Designing a helical minibinder against L-dopachrome isomerase

This site asks a binder to cover nonpolar side chains while accommodating the charges and exposed backbone among them. It belongs to L-dopachrome isomerase from a Myxococcales bacterium and is built mostly from loops. All structures and binding outcomes here are computed estimates, and none has been measured.

Target sequence: MPWIALESNSSLAPGMSEHEFLEQLTERVAQALGKPEPIVMARCSLGASMRFRSSEEPCACFDVRGIGEPSGSQLATLCASLCELAKESLGVQGDRCFVVYTSVPRDHWGLDSKLLG

Starting binder: SEAELQENKADKQAIIIILEGLLRKLYALGGKQKNIKLAKKGIKLAEKAINNIDKKKPVMKLFVKIHKKLRKIIKEKEAEAKQ

Predicted starting complex, target first:
Amino acid sequence: MPWIALESNSSLAPGMSEHEFLEQLTERVAQALGKPEPIVMARCSLGASMRFRSSEEPCACFDVRGIGEPSGSQLATLCASLCELAKESLGVQGDRCFVVYTSVPRDHWGLDSKLLG
Amino acid sequence: SEAELQENKADKQAIIIILEGLLRKLYALGGKQKNIKLAKKGIKLAEKAINNIDKKKPVMKLFVKIHKKLRKIIKEKEAEAKQ
């Protein structure tokens, strides 16, 4: 069960819709974490006021939460895949892109009025 | 490992919840029996694999295929009902 919140001070590349971006976001997270895409939820928030390294140039943060502890290899894949998406879709350079993973116990995660624990 | 089994249980429970939701929509829209059987097969496979880490990848691949097919059928039926 992954959830992703993207925050960026940038906007989508010309010709890309929010729908297309969210489809790529959920698919990339699913592939990296070895999860089926339909159990992934994503949100994107663009045009925010953001600053990193004393600069307001394009930057992004992918706040990823999930049940379970991914391997180091899976986290490296997640980081690389999301940085690629940010570069291609938002014009954000990799050295200005955060990918943060938080592991959540399944009894702290609810769906359909039930805890998954 | 035990941690991997607990993670797989949560993911398979979510798969079951999603497929049960699609099944309810199929019944409400008068879905064909073959599509109802497909949804029930997916639920049963997820239940059987809930404690079996070795079946994780085959179950997930089958779930994605079943979900995509049923979503397309439901979307078509909903569009017909609104016309």

The 83-residue binder lays helix 1 across the target's Met1, Lys35, Ile39, Arg106 and Leu111, while helix 3 covers the target's Pro36 and Pro38. Each design makes swaps in the template, meaning the best binder so far. Residues are the binder's unless marked as the target's.

1. If Gln13Leu/Ala14Leu/Ile18Arg is engineered into the binder, the target is predicted to find it a far looser partner. No reliable pose emerges. In the template, Ala14 touches target Met1 and Ile18 rests against target Pro38 and Ile39, so crowding or a charge on this nonpolar patch could be responsible.

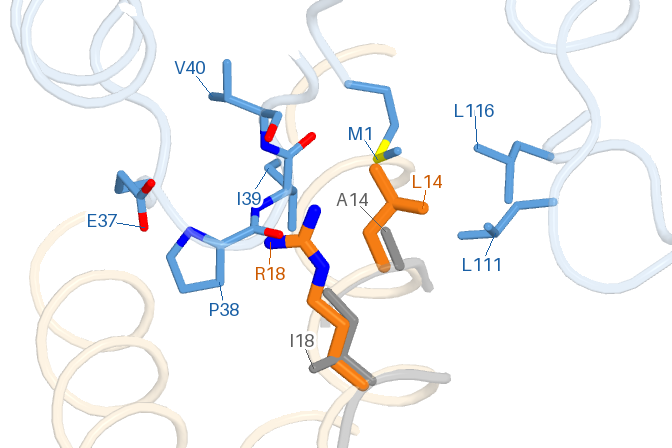
Ile18Arg and Ala14Leu laid onto the template's pose near target Met1, Pro38 and Ile39, with old side chains gray, new ones orange and target residues blue. These views use one predicted model apiece and draw its polar contacts as dashes; some don't hold up in repeat predictions, and the text doesn't count them.

2. The binder bearing Lys9Asp/Ala10Ile is predicted to stick worse than the template, and its placement is uncertain. Aspartate should suit the neighbouring target Arg106 better than lysine does, so I suspect the branched isoleucine, which must fit where Ala10 meets target Ile67 and Arg106.

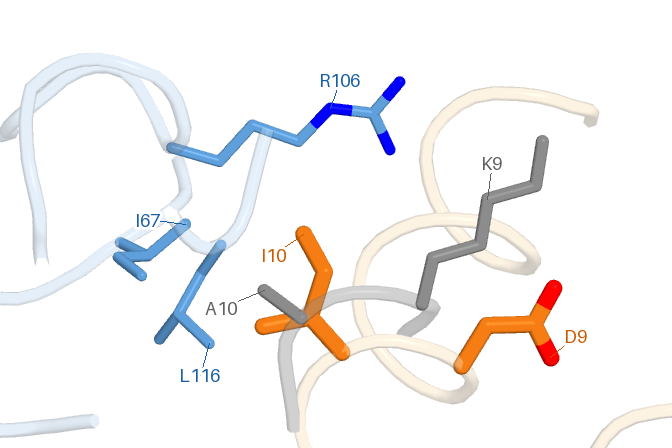
Ala10Ile and Lys9Asp with target Ile67, Arg106 and Leu116.

3. With Lys9Ile/Ile17Ala applied, predicted binding is maintained, and the template stays. Ile9 still touches target Arg106, without the like charge. Ala17 keeps target Leu111 but loses target Asp112, which now has Glu20 unfavourably close, while Ala14 gains target Ile39. Gains and losses may cancel.

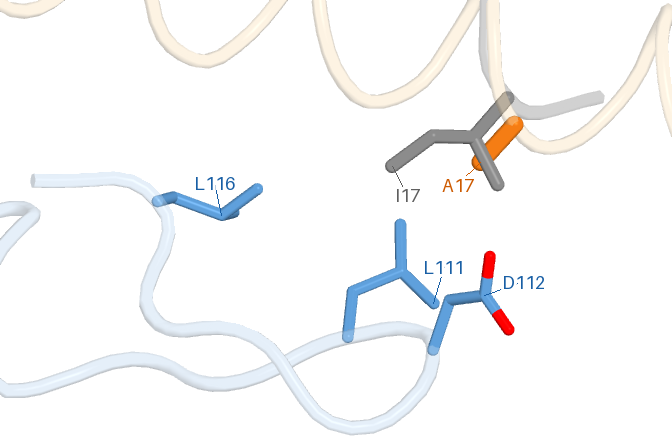
Ile17Ala with target Leu111, Asp112 and Leu116.

4. Put simply, Ile17Met/Phe63Met makes the modelled binder stick less tightly, with no dependable pose. Phe63 in helix 3 normally lies against target Pro36 and Pro38. Aromatic faces pair well with proline rings, and a flexible methionine may be a poor substitute, though the swap at 17 could also contribute.

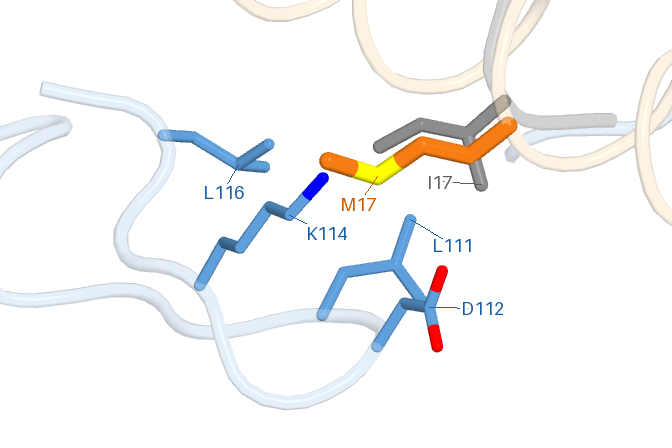
Ile17Met with target Leu111, Asp112 and Leu116.

5. Gln13Phe/Ile17Arg/Phe63His scores far below the template in predicted binding. Arginine might have paired with target Asp112, but no convincing complex forms. Making the contacts with target Leu111 and the target prolines more polar together is a plausible cost.

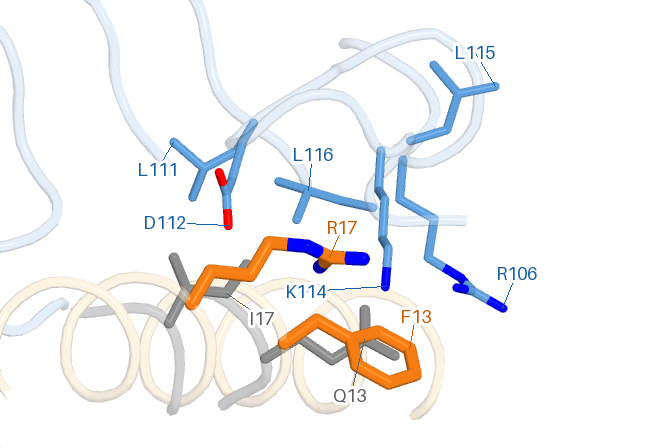
Ile17Arg and Gln13Phe with target Arg106, Leu111, Asp112 and Leu116.

6. Given Gln13Lys/Tyr27Lys, the target is expected to find the binder a tighter partner, and this becomes the template. Gln13 only grazed the target, whereas Lys13 lies along target Leu116 and hydrogen-bonds to the backbone of target Gly117, despite the like charge of target Arg106 nearby. Phe63 also gains target Ile39. Position 27 makes no lasting contact, so Lys13 is the likelier contributor, though it is not tested alone.

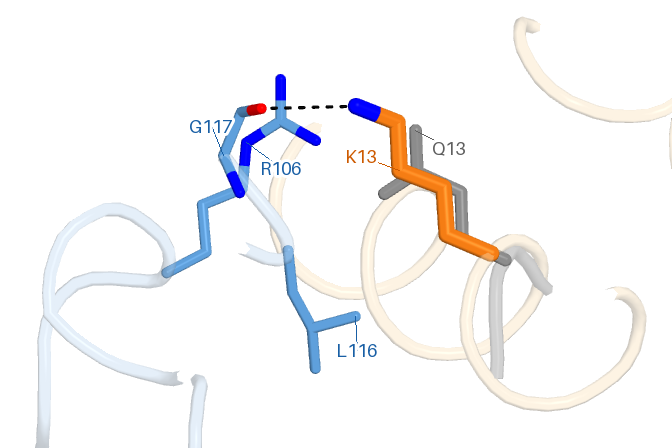
Gln13Lys with target Arg106, Leu116 and Gly117.

7. The binder bearing Glu7Asp/Ala14Tyr/Val64Ile is predicted to stick far worse than the template and finds no settled pose. The shorter aspartate may struggle to reproduce Glu7's salt bridge with target Lys35, and tyrosine asks for much more room beside target Met1.

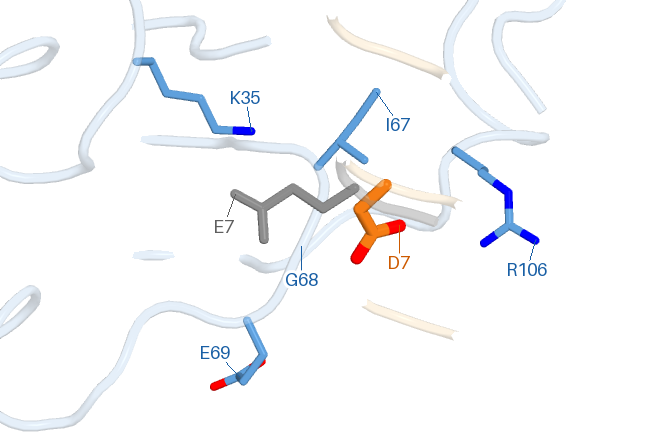
Glu7Asp with target Lys35, Ile67 and Gly68.

8. With Ala49Tyr/Ala81Leu applied, computed binding is unchanged, and neither swap is kept. These positions, in helices 2 and 3, make no persistent target contact before or after, so the added nonpolar surface apparently has nothing to cover.

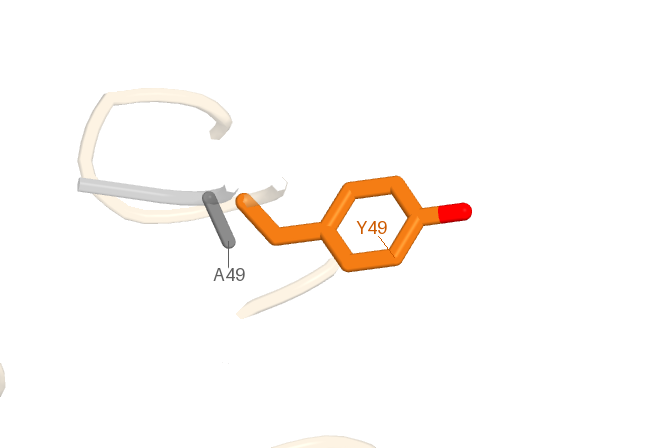
Ala49Tyr, with no target residue close enough to draw.

9. Ile17Leu/Phe63Leu makes the binder stick much less tightly in the prediction. Leu17 retains target Leu111 and Asp112, but Leu63 loses target Pro36, Pro38 and Ile39. Lys13 trades its backbone bond from target Gly117 to target Leu115, and new contacts from Ala14 and Ile15 do not compensate. Losing the aromatic ring looks the likeliest cause.

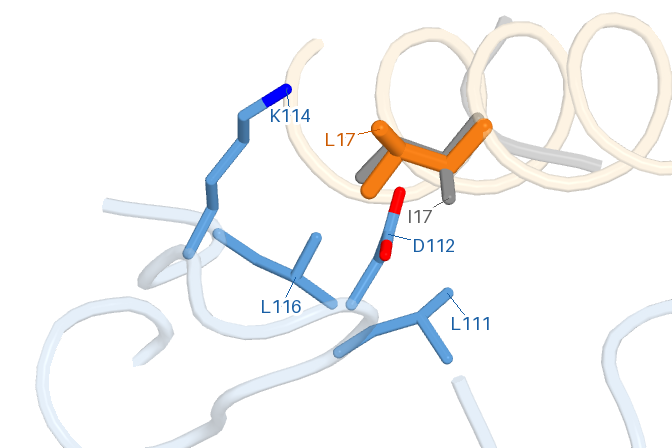
Ile17Leu with target Leu111, Asp112 and Leu116.

10. The calculation places Gln6Arg/Ile17Val/Phe63Tyr far below the template, without a trustworthy pose. Arg6 puts a positive charge where glutamine hydrogen-bonded to target Arg106. Tyr63 keeps a ring but adds a hydroxyl by a nonpolar patch, and Val17 is shorter. Their effects cannot be separated.

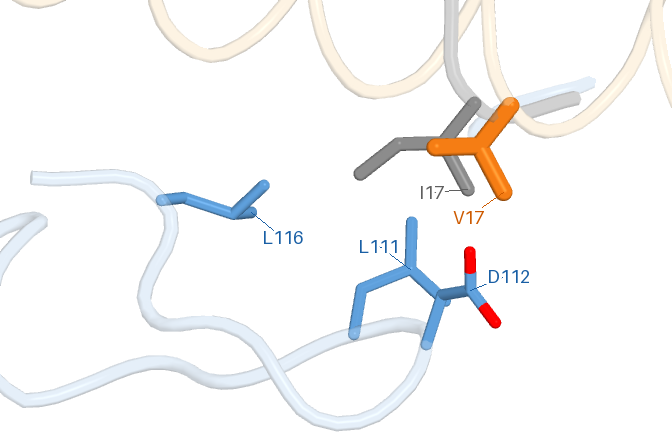
Ile17Val with target Leu111, Asp112 and Leu116.

11. If Ala14Ile/Val64Ile is introduced, the target should find the modelled binder a looser partner. Ile14 keeps target Met1 and adds target Ile39, Leu111 and Leu116, while Ile64 still meets target Pro36. The contacts alone do not explain the loss; perhaps the extra bulk keeps the helices from seating well.

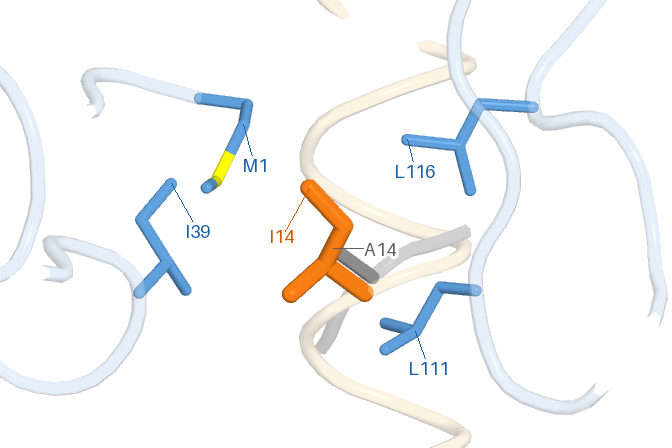
Ala14Ile with target Met1, Ile39, Leu111 and Leu116.

12. The binder bearing Gln6Asn/Asp11Tyr/Ile17Phe is expected to stick far worse than the template, and cannot be placed reliably. Asp11 forms a salt bridge with target Lys35 and a hydrogen bond to the backbone of target Met1. A bulky, neutral tyrosine is unlikely to reproduce that arrangement, although the other swaps may share the blame.

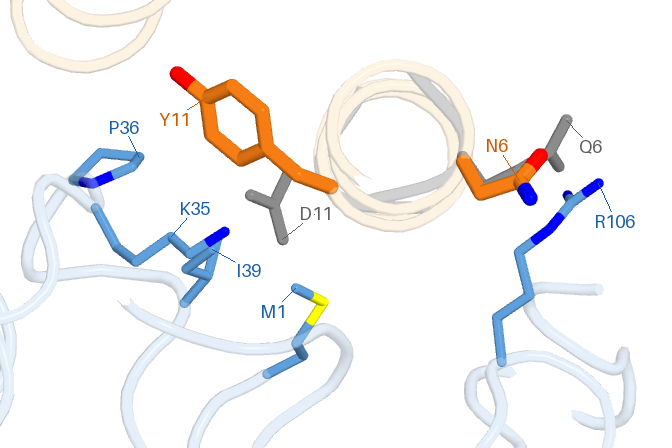
Asp11Tyr and Gln6Asn with target Met1, Lys35, Ile39 and Arg106.

13. With Glu7Trp/Lys13Glu/Ile17Gly applied, predicted binding is greatly reduced and the pose is unresolved. The swaps remove the acid facing target Lys35, the amine that can donate to the backbone of target Gly117, and the side chain covering target Leu111. Glycine may also destabilise helix 1.

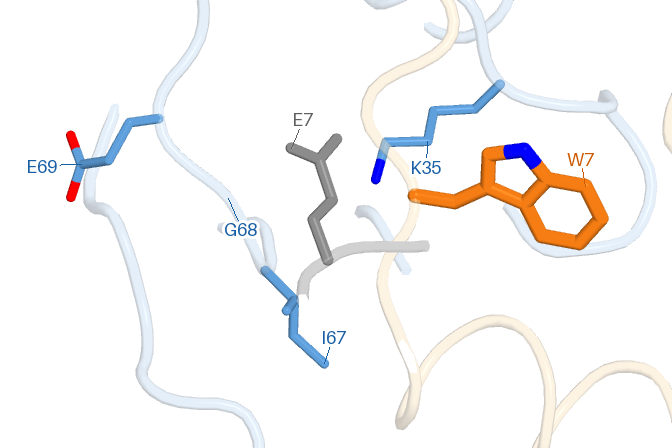
Glu7Trp laid onto the template's pose near target Lys35, Ile67, Gly68 and Glu69.

14. Put simply, Gln6Phe/Glu7Phe/Ala10Val makes the binder stick far less tightly by prediction, with no credible pose. The rings give up polar bonds to target Arg106 and Lys35. Valine, like isoleucine earlier, may be too branched for position 10.

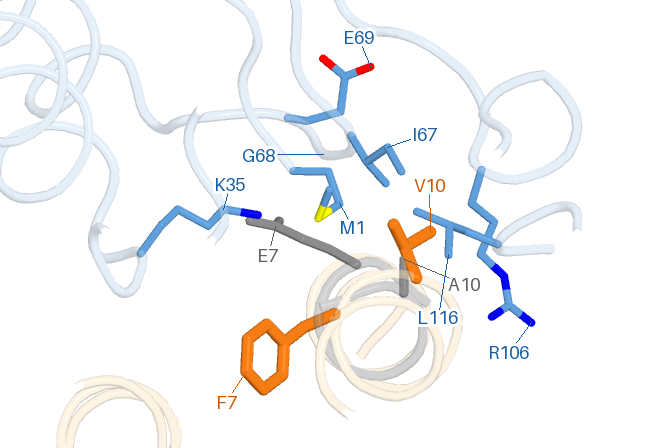
Glu7Phe and Ala10Val laid onto the template's pose near target Lys35, Ile67 and Arg106.

15. Glu7Arg/Lys13Arg/Lys56Gln ranks below the template in computed binding. Arg7 leaves target Lys35 and bonds to the backbone of target Glu69. Arg13 keeps Lys13's contacts and adds a backbone bond to target Leu116, while position 56 loses only a glancing touch on target Gly34. The lost salt bridge may outweigh the new bonds.

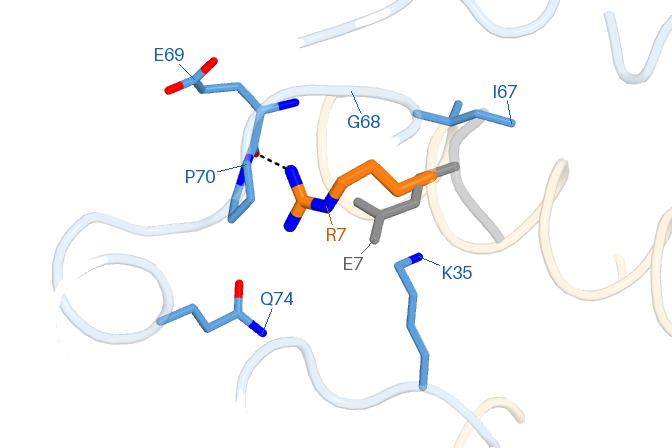
Glu7Arg with target Lys35, Ile67, Gly68 and Glu69.

16. Once Glu7Leu/Lys9Ser/Asp11Thr is built in, the target is predicted to find the binder a looser partner. Leu7 preserves the packing, but both salt bridges to target Lys35 disappear, and Thr11 gives up target Met1 and Ile39 for target Pro36. Ser9 hydrogen-bonds to target Arg106 as Gln6 stops doing so. Shape apparently cannot replace the acids.

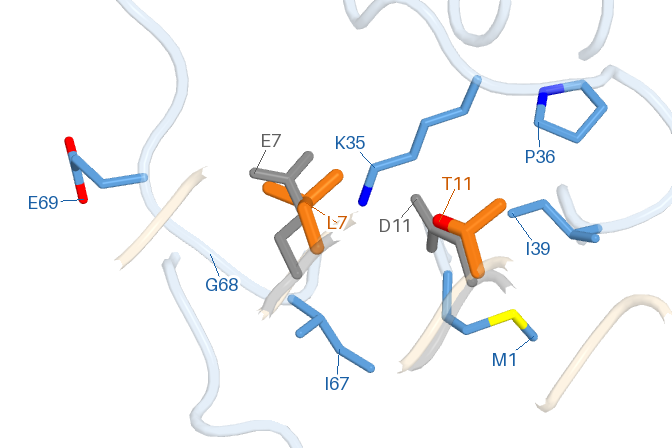
Glu7Leu and Asp11Thr with target Met1, Lys35, Pro36 and Ile67.

17. The binder bearing Leu5Asp/Lys12Ile/Gln33Glu is predicted to stick better than the template and replaces it. None of these positions holds a target contact, so any effect is presumably indirect. Ala10 gains target Leu116 and Lys57 bonds to the backbone of target Gly34, while Met60 loses target Lys35 and Phe63 loses target Ile39.

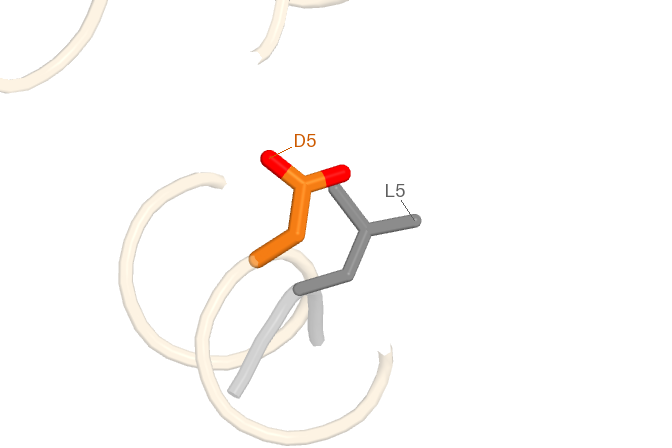
Leu5Asp, with no target residue close enough to draw.

18. With Lys9Arg/Lys57Met applied, modelled binding is maintained, and the template stands. Arg9 merely brushes target Arg106, as lysine did. Met57 drops the bond to target Gly34, which suggests that bond contributes little.

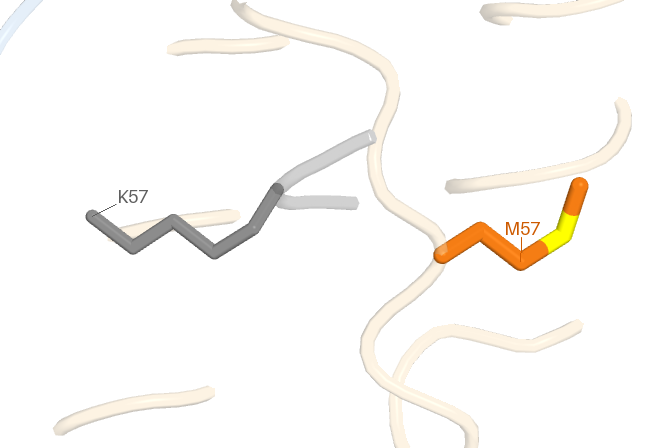
Lys57Met, with the old binder laid onto the new pose and no target residue close enough to draw.

19. Ala3Glu/Ala28Lys/Val59Tyr makes the binder stick more tightly in the prediction, and the swaps are kept. None makes a lasting target contact. Lys13 no longer sits close to target Arg106, easing a repulsion, but Gln6 loses its hydrogen bond to that arginine. The contacts do not clearly account for the gain.

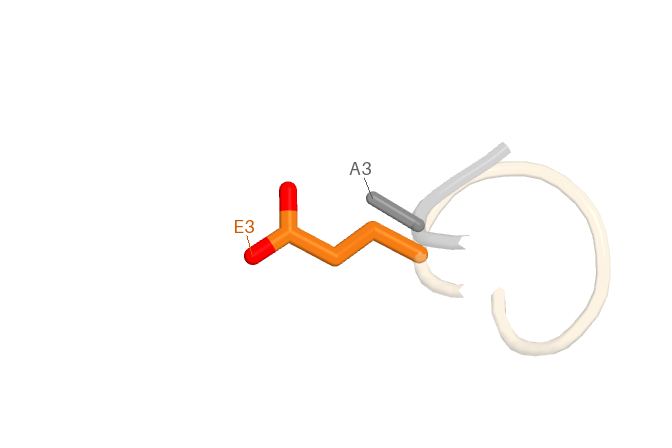
Ala3Glu, with no target residue close enough to draw.

Design 19 is the best overall, combining the swaps of designs 6, 17 and 19. Its interface is confidently modelled and its predicted binding is far better than the starting binder's.

Final binder: SEEEDQENKADIKAIIIILEGLLRKLKKLGGKEKNIKLAKKGIKLAEKAINNIDKKKPYMKLFVKIHKKLRKIIKEKEAEAKQ

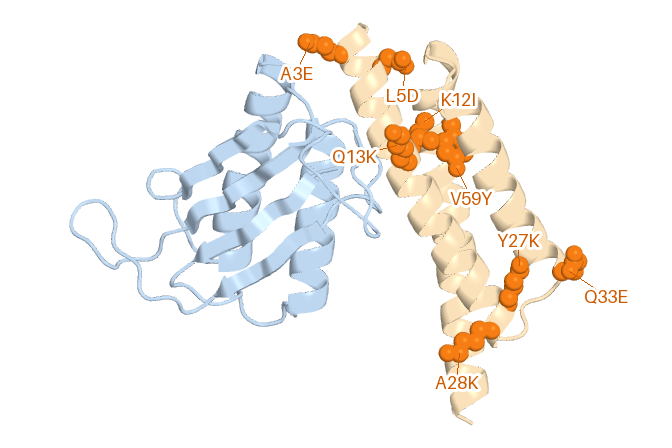
The final complex, with the target pale blue, the binder pale orange and side chains that differ from the start as orange spheres.

The predictions favour a helix 1 with acids at 7 and 11. Asp11 pairs with target Lys35 and the backbone of target Met1, while Glu7 ends up bonded to the backbone of target Glu69, so its salt bridge may not be essential. They favour small alanines at 10 and 14, Gln6 against target Arg106, and lysine at 13 reaching across target Leu116 to Gly117. Ile17 and Ile18 cover target Leu111 and Ile39. From helix 3, Phe63 covers the target prolines, supported by Met60, Val64 and His67.

Positions 9 and 57 look tolerant, and 17 accepts alanine in one combination. What the predictions disfavour is enlarging 10 or 14, removing the acids, or replacing Phe63, though every such swap came with others. Positions outside the interface also deserve attention, since they supply most of the retained swaps.